Researcher: How does an antibody grip a surface where exposed aromatic rings, which favor burial, sit among lysines and glutamates, which favor water? The target is a bacterial MoaF-like domain-containing protein.

Target sequence: MSNTIEIIGKKFHANFADFAFELSFESETQLTWKALTNEEFGAFETVSITKTEIRPNVYMIYWKEKSGTTVTHLEDFENGIVYTNITDPDNNFTNLKGTLKQL

Starting antibody Fv: VH: EVQLVQSGAEVKKPGASVKVSCKASGYNFETSLLHWVRQAPGQGLEWIGGIVIEFDNAVYRRKFQGRVTMTADTSTSTVYMELSSLRSEDTAVYYCARLGDLWYFDVWGQGTLVTVSS VL: DVQVTQSPSSLSASVGDRVTITCRSSQSLDDDNNNNLLSWYLHKPGKAPQLLIYEVSKRASGVPDRFSGSGSGTDFTLTISSLQPEDFATYYCMQFEPNSATFGQGTKVEIK

Computed backbone of the complex, before any changes:
């Protein structure tokens, strides 16, 4: 078996260059994100997530926010890579690749 | 042991600038958030702003916008706060503090007295 | 911006007394999240502030049981169940909001 990376109870920085978040995996079904960039600094929300294992240490993780924003991450903890797909209530569509760094 | 150690007291004239340093040790500096809080004589605590060191991203309280600059030097694990156009009401003890994961100030520096007088 | 008001501004008490300090924010925290980000700090002259309570009611490491926090919405309370000599200090609550941290004006606890 390859080494399993424990994510529950851990915190990560997801850096997409234009914006960054701290991701706290509270449980298998709960994530708290915290905005780390300028005007959004300090914004946070605890969201109900679905986490689907794609392969060892690589997950598709997705949720809906109180605002109506929808987010899908592909989180590759093995290589420290995250992809995000975000659609906000105004139909602005964001698709970015970023880095994922454990704290 | 997690520690924040600040530079020594400063005496400045009105209109000058001051640069206070805060050196961190005992934890992962690059991924931390360091903030500044001051206390003027006879007053309470007042938040100034902070920096997300990893992203070199600073946030300032509106009152200080345009007069304050916060920077970090990862090679020395040091954050700097520079306050310009000093006035007498800027006389205060300036603290650096680490902003914890749940948005509370869990580690504090010893404070730096800045005195602004004619 | 959120305003945070403490009551009382000062009080005199004896060792062994129960002390209650209140903190009121100008805006309810129920609007955005179930998480309350109110914290309490102790500050003595010539010393750095010290975290006592975070997330309304959780004691920081090393903080004695006599300190407790409670509250929700806009009204929060710090209680010292039996005041000790080392507890004579100024106490601050702090409310975190997006892009802002706001301290109450402080409550000075003095020996009677």
């Amino acid at each position: 078996m390859s080494n399993t990376i424990e994510i529950i109870g851990k915190k990560f920085h997801a850096n997409f260059a234009d914006f960054a978040f701290e991701l706290s995996f509270e449980s298998e079904t709960q994530l708290t994100w915290k905005a780390l960039t300028n005007e959004e600094f300090g914004a946070f929300e605890t969201v109900s997530i679905t986490k689907t294992e794609i392969r060892p240490n690589v997950y598709m993780i997705y949720w809906k926010e109180k605002s109506g924003t929808t987010v899908t991450h592909l989180e590759d903890f093995e290589n420290g890579i995250v992809y995000t797909n975000i659609t906000d209530p105004d139909n602005n569509f964001t698709n970015l690749k970023g880095t994922l760094k454990q704290l | 042991e997690v520690q924040l150690v600040q530079s020594g007291a400063e005496v400045k004239k009105p209109g000058a600038s001051v640069k206070v340093s805060c050196k961190a040790s005992g934890y992962n500096f690059e991924t931390s958030l360091l903030h500044w809080v001051r206390q003027a004589p006879g007053q309470g605590l007042e938040w100034i702003g902070g920096i997300v060191i990893e992203f070199d991203n600073a946030v300032y309280r509106r009152k200080f916008q345009g007069r304050v600059t916060m920077t970090a030097d990862t090679s020395t694990s040091t954050v700097y706060m520079e306050l310009s156009s000093l006035r007498s009401e800027d006389t205060a003890v300036y603290y650096c503090a680490r902003l914890g994961d749940l948005w509370y100030f869990d580690v504090w520096g010893q404070g730096t007295l800045v005195t602004v007088s004619s | 911006d959120v305003q945070v008001t403490q009551s009382p501004s000062s009080l005199s008490a004896s060792v062994g007394d129960r002390v209650t300090i209140t903190c009121r924010s100008s805006q309810s925290l129920d609007d955005d999240n179930n998480n309350n980000l109110l914290s309490w700090y102790l500050h003595k002259p010539g010393k750095a502030p010290q975290l006592l309570i975070y997330e309304v009611s959780k004691r920081a490491s090393g903080v004695p049981d006599r300190f407790s926090g409670s509250g929700s919405g806009t009204d929060f309370t710090l209680t010292i169940s039996s005041l000790q000599p080392e507890d004579f200090a100024t106490y601050y609550c702090m409310q975190f909001e997006p892009n802002s941290a706001t301290f109450g004006q402080g409550t000075k606890v003095e020996i009677k």

Modeller: Every structure and binding outcome here is predicted rather than measured. H: and L: mark heavy- and light-chain residues, and target residues have no prefix. Numbering runs sequentially along each chain.

Researcher: What does H:Thr31Val + L:Asp31Asn do?

Modeller: The threonine rests against Leu103, and the aspartate grazes Lys66. Computed binding holds about steady, so the start remains the working design. Valine adds His13 and asparagine brushes Phe44, apparently to little net effect.

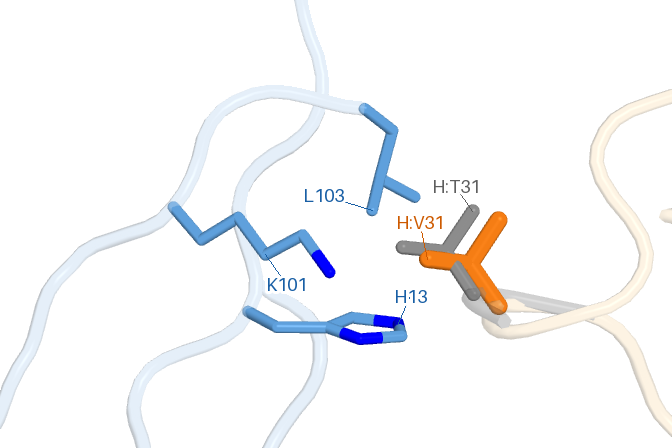
H:Thr31Val near His13, Lys101 and Leu103, with the old side chain gray, the new one orange and target residues blue. Only one of the repeated predictions is pictured each time, with dashes for its possible hydrogen bonds; the text goes by what most predictions agree on, which may be fewer bonds.

Researcher: And H:Ala58Thr + L:Pro98Val?

Modeller: The alanine has no stable target contact, while the proline lies against Gly42 and Ala43. Computed binding goes up, making this the working design. Valine meets Glu40 and Ala43, and threonine stays off the target. H:Thr31 gains His13, and H:Asn57 hydrogen-bonds to the Asn38 backbone. Either substitution might help the loops settle.

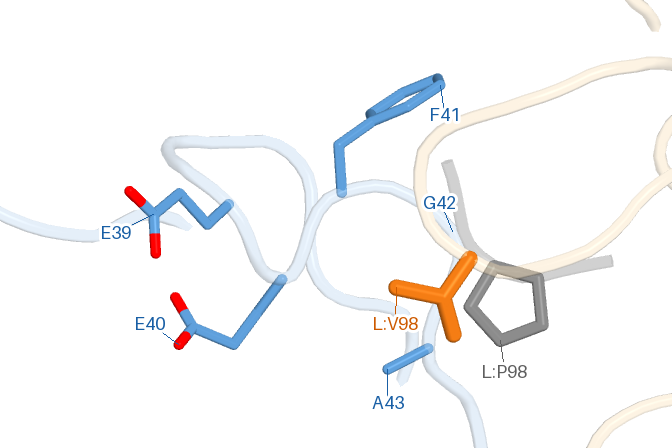
L:Pro98Val beside Glu40, Gly42 and Ala43.

Researcher: What about H:Phe55Asn + L:Asp32Tyr?

Modeller: The phenylalanine spans His13, Asn15, Ala20, Leu36 and Thr37, and the aspartate meets Lys66. This variant is far inferior by the score and is dropped. It has no reliable predicted placement. A small amide probably cannot replace the ring's broad packing, though tyrosine may contribute to the loss.

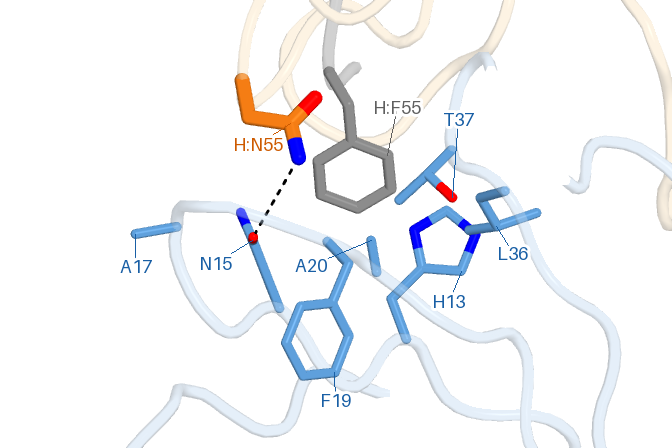
H:Phe55Asn among His13, Asn15, Ala20, Leu36 and Thr37.

Researcher: How does H:Asn57Ser + H:Asp101Lys fare?

Modeller: The asparagine touches Thr37 and hydrogen-bonds to the Leu36 and Asn38 backbones. The aspartate, near Glu22, touches Lys11 and makes a backbone hydrogen bond with Lys34. The pair is expected to hurt greatly and is not kept. Its contacts are uncertain, but the target's lysines may repel the added positive charge.

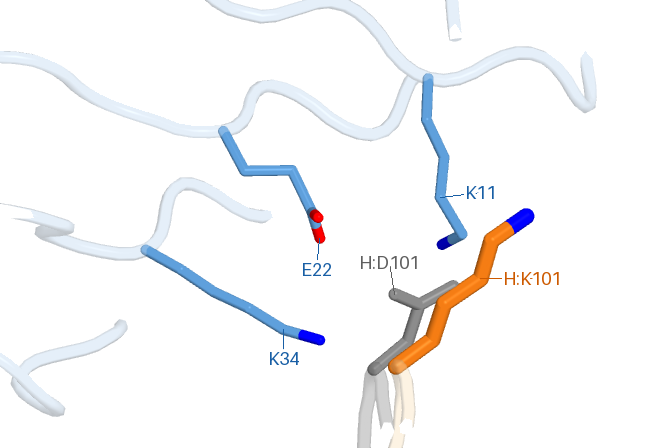
H:Asp101Lys overlaid on the earlier pose, near Lys11, Glu22 and Lys34.

Researcher: What happens with L:Leu37Trp + L:Phe96Val?

Modeller: The leucine sits against Phe44, and the phenylalanine against Phe41. Computed binding goes down sharply, so neither substitution stays. Both contacts persist and tryptophan reaches Lys34, but H:Thr31 loses His13 and Leu103, and H:Leu33 loses Phe41. Redistributing bulk may shift the heavy chain's fit.

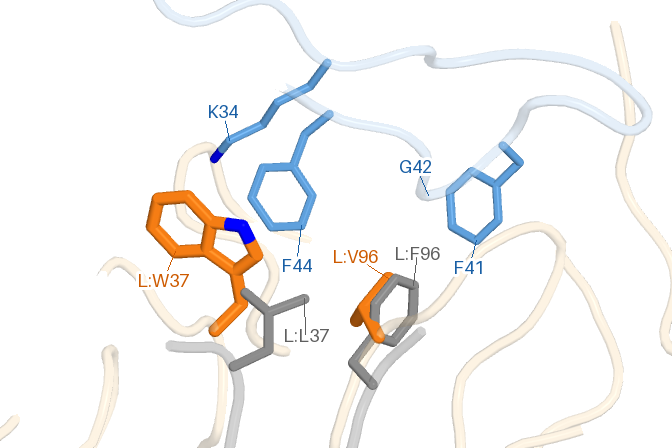
L:Leu37Trp + L:Phe96Val with Lys34, Phe41, Gly42 and Phe44.

Researcher: And H:Asn57His + L:Phe96Val?

Modeller: The old residues contact Leu36 through Asn38, and Phe41, respectively. The variant is inferior by the score and is set aside. Histidine keeps Thr37 without the hydrogen bonds, valine only skims Gly42, and H:Leu33 and H:Val52 lose Phe41. Either the lost bonds or the lost packing could explain it.

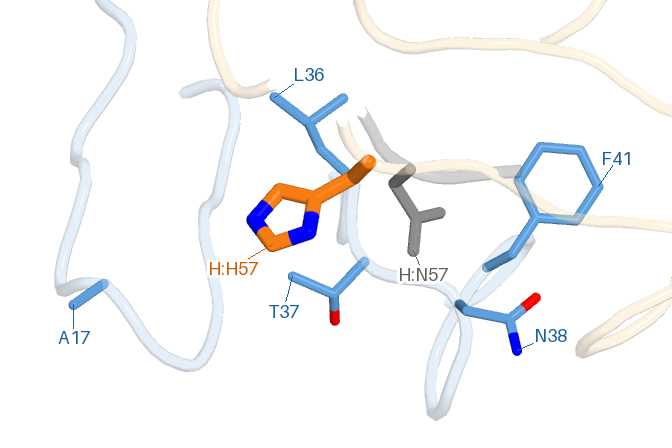
H:Asn57His beside Leu36, Thr37 and Asn38.

Researcher: What comes of H:Leu33Phe + H:Asn57Ser?

Modeller: The leucine contacts Phe41, and the asparagine holds Leu36 through Asn38. This pair is expected to help and joins the working design. Phenylalanine reaches Leu36, while serine keeps Thr37 and the Asn38 hydrogen bond. H:His35 and H:Val59 lose Phe41. The new ring's packing may compensate, but neither substitution can be credited alone.

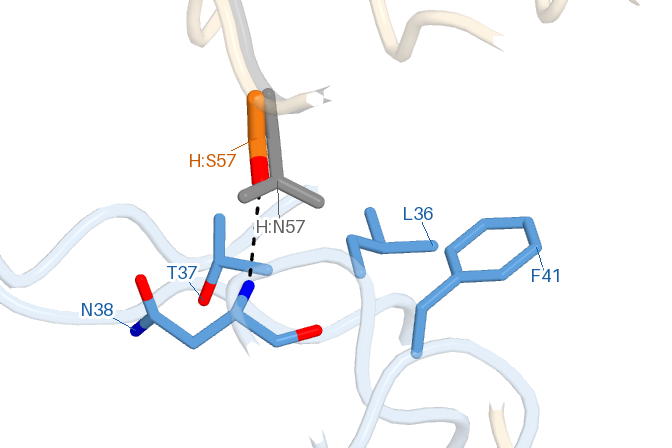
H:Asn57Ser with Leu36, Thr37, Asn38 and Phe41.

Researcher: How about L:Leu37Ile + L:Asn99Pro?

Modeller: The leucine touches Phe44. The asparagine touches Glu39 and shares a backbone-to-backbone hydrogen bond with Phe41. The variant is roughly level by the score, so the working design stands. Isoleucine retains Phe44. Proline loses the bond but lies against Glu39 and Phe41, while H:Phe33 gains Phe41 and L:Val98 gains Gly42, perhaps balancing the loss.

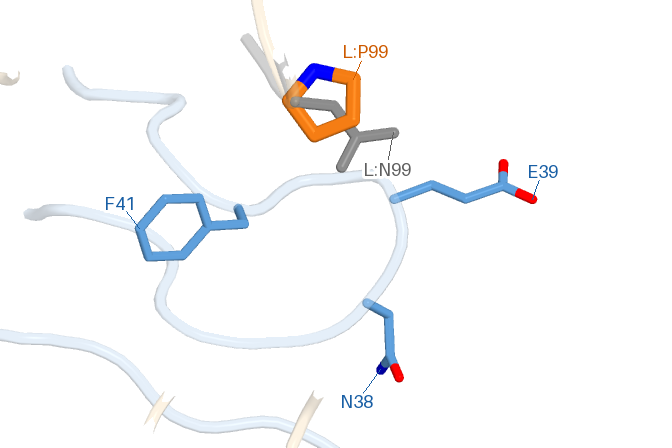
L:Asn99Pro near Asn38, Glu39 and Phe41.

Researcher: And H:Ser57Leu + L:Leu37Val?

Modeller: The serine touches Thr37 and bonds to Asn38, while the light-chain leucine meets Phe44. Computed binding goes down steeply, and the pair is discarded. Both packing contacts survive, but leucine's side chain cannot hydrogen-bond to Asn38, a plausible cost.

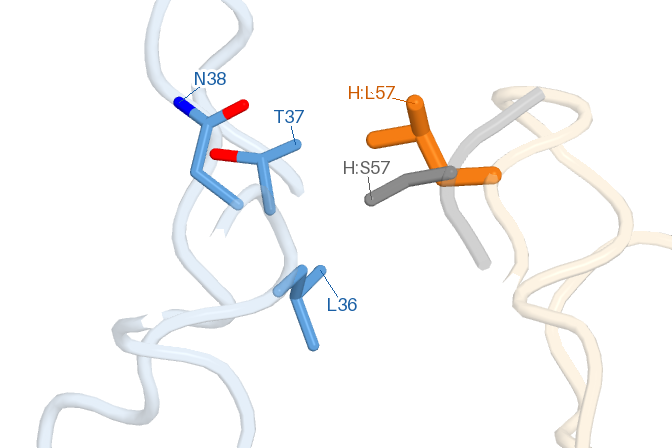
H:Ser57Leu alongside Leu36, Thr37 and Asn38.

Researcher: What does H:Phe55Val + L:Val98Ile do?

Modeller: The ring covers His13, Asn15, Ala20, Leu36 and Thr37, and L:Val98 meets Glu40 and Ala43. The change is expected to hurt badly and is not adopted. Isoleucine preserves its neighbors, whereas H:Val55 reaches only Thr37, suggesting that the missing ring is costly.

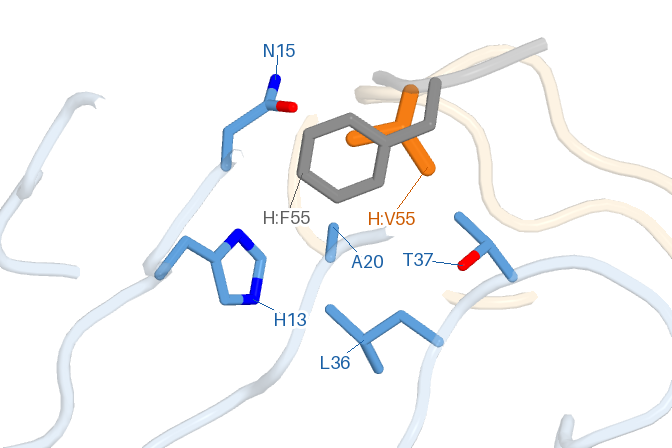
H:Phe55Val amid His13, Asn15, Ala20, Leu36 and Thr37.

Researcher: What about L:Asn33Tyr + L:Phe96Tyr?

Modeller: The asparagine grazes Phe44, Glu45 and Thr46, while the phenylalanine presses against Phe41 and Gly42. By the score this is far inferior, so the working design stays. L:Tyr33 meets Glu45, and L:Tyr96 keeps only Gly42. The added hydroxyl may be poorly accommodated near Phe41, though either tyrosine could be responsible.

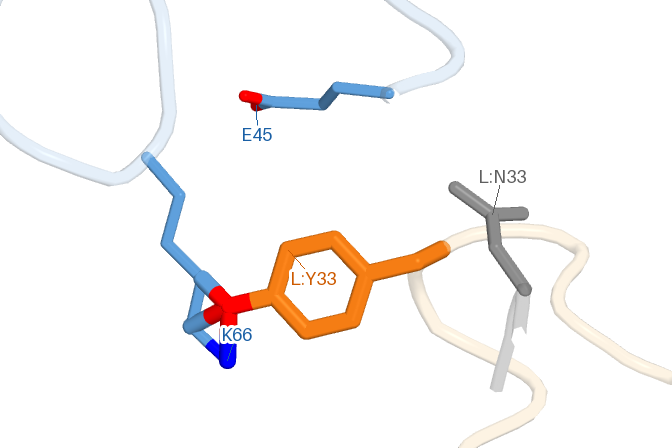
L:Asn33Tyr near Glu45 and Lys66, with the old binder overlaid on the new pose.

Researcher: And H:Asp101Met + L:Asn33Val?

Modeller: The aspartate sits by Lys11, Glu22 and Lys34, and the asparagine brushes Phe44 through Thr46. Computed binding goes far down, and both substitutions are dropped. No dependable pose emerges to explain it, though removing a negative charge beside the lysines may matter.

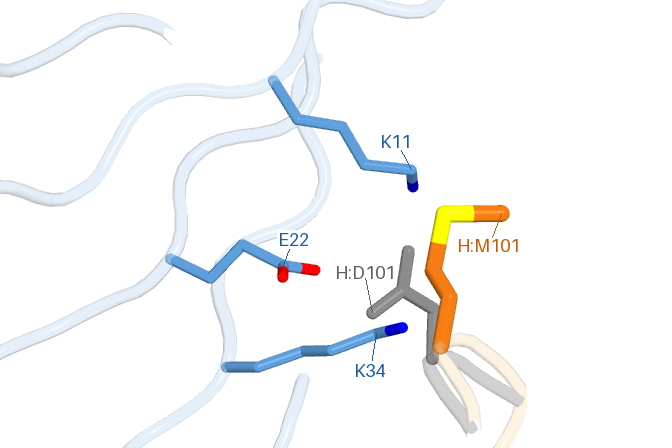
H:Asp101Met superimposed on the earlier pose, beside Lys11, Glu22 and Lys34.

Researcher: How does L:Phe96Val + L:Asn99Val compare?

Modeller: The phenylalanine contacts Phe41 and Gly42, and the asparagine contacts Glu39 and the Phe41 backbone. This is expected to hurt severely and is not retained. The predicted placement is unreliable. Short, branched side chains may support this target loop poorly.

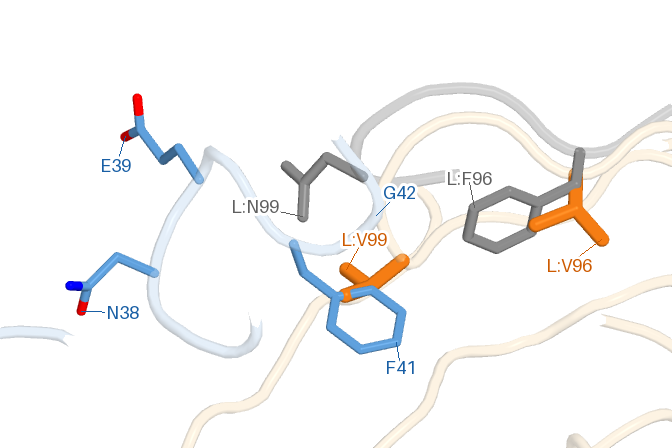
L:Phe96Val + L:Asn99Val placed on the earlier pose, with Glu39, Phe41 and Gly42.

Researcher: What happens with L:Asp31Tyr + L:Phe96Gln?

Modeller: The aspartate just reaches Lys66, and the ring lies against Phe41 and Gly42. Computed binding goes down heavily, leaving the working design unchanged. Tyrosine finds no lasting contact. Glutamine hydrogen-bonds to the Gly42 backbone but leaves Phe41, and H:Trp103 loses Lys34. The new bond seemingly cannot replace aromatic packing.

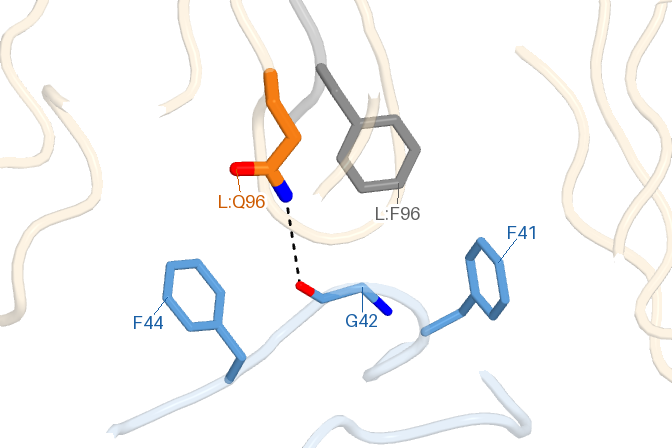
L:Phe96Gln beside Phe41, Gly42 and Phe44.

Researcher: And L:Asn36Lys + L:Leu37Val?

Modeller: The asparagine has no consistent target contact, and the leucine touches Phe44. This variant is superior by the score and becomes the working design. Valine keeps Phe44, and lysine brushes it. H:Leu102 gains Lys34 and Phe44, and L:Asn35 hydrogen-bonds to the Phe44 backbone, although H:Asp101 loses its backbone bond and L:Phe96 loses Gly42. Repacking around Phe44 may explain the gain, which belongs to the pair, since the same valine fares poorly alongside H:Ser57Leu.

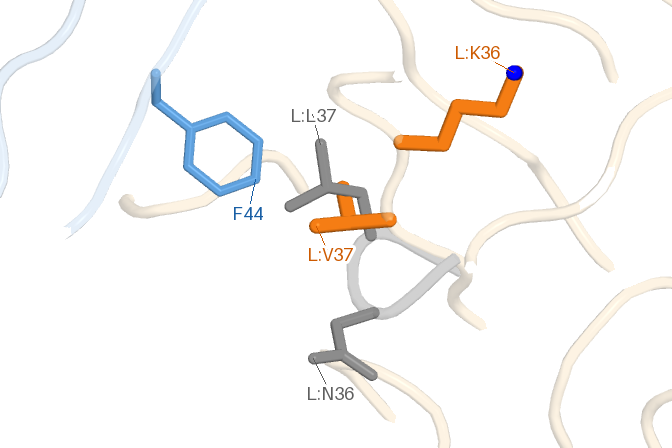
L:Asn36Lys + L:Leu37Val next to Phe44.

Researcher: Which design ranks highest overall?

Modeller: The one carrying H:Leu33Phe + H:Asn57Ser + H:Ala58Thr + L:Asn36Lys + L:Leu37Val + L:Pro98Val. It is far superior to the start by the score, with a confidently predicted interface.

Its sequence: VH: EVQLVQSGAEVKKPGASVKVSCKASGYNFETSFLHWVRQAPGQGLEWIGGIVIEFDSTVYRRKFQGRVTMTADTSTSTVYMELSSLRSEDTAVYYCARLGDLWYFDVWGQGTLVTVSS VL: DVQVTQSPSSLSASVGDRVTITCRSSQSLDDDNNNKVLSWYLHKPGKAPQLLIYEVSKRASGVPDRFSGSGSGTDFTLTISSLQPEDFATYYCMQFEVNSATFGQGTKVEIK

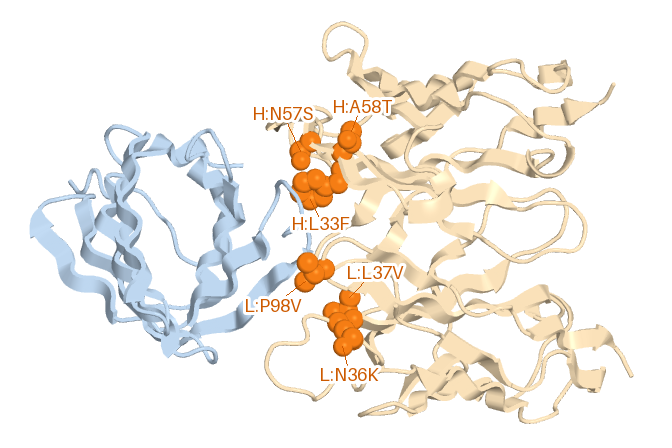
The whole final complex, target pale blue and binder pale orange, with side chains that differ from the start as orange spheres.

Researcher: What does this target want from a binder?

Modeller: The predictions favor hydrophobic cover for its rings: H:Phe33, H:Val52, H:Leu99, H:Trp103 and L:Phe96 around Phe41, and H:Leu102, H:Trp103 and L:Val37 around Phe44. H:Phe55 spreads across the Leu36 patch, and L:Val98 fits against Glu40 and Ala43.

They also favor polar partners nearby. H:Ser57, L:Asn35 and the backbone of L:Asn99 hydrogen-bond to the target's backbone. H:Glu54 forms a salt bridge with Lys101, as H:Asp101 does with Lys11 and Lys34, despite nearby Glu22.

They disfavor replacing H:Phe55, L:Phe96 or H:Asp101, losing the hydrogen bond at H:57, and putting tryptophan at L:37. Each caution is an inference from paired substitutions.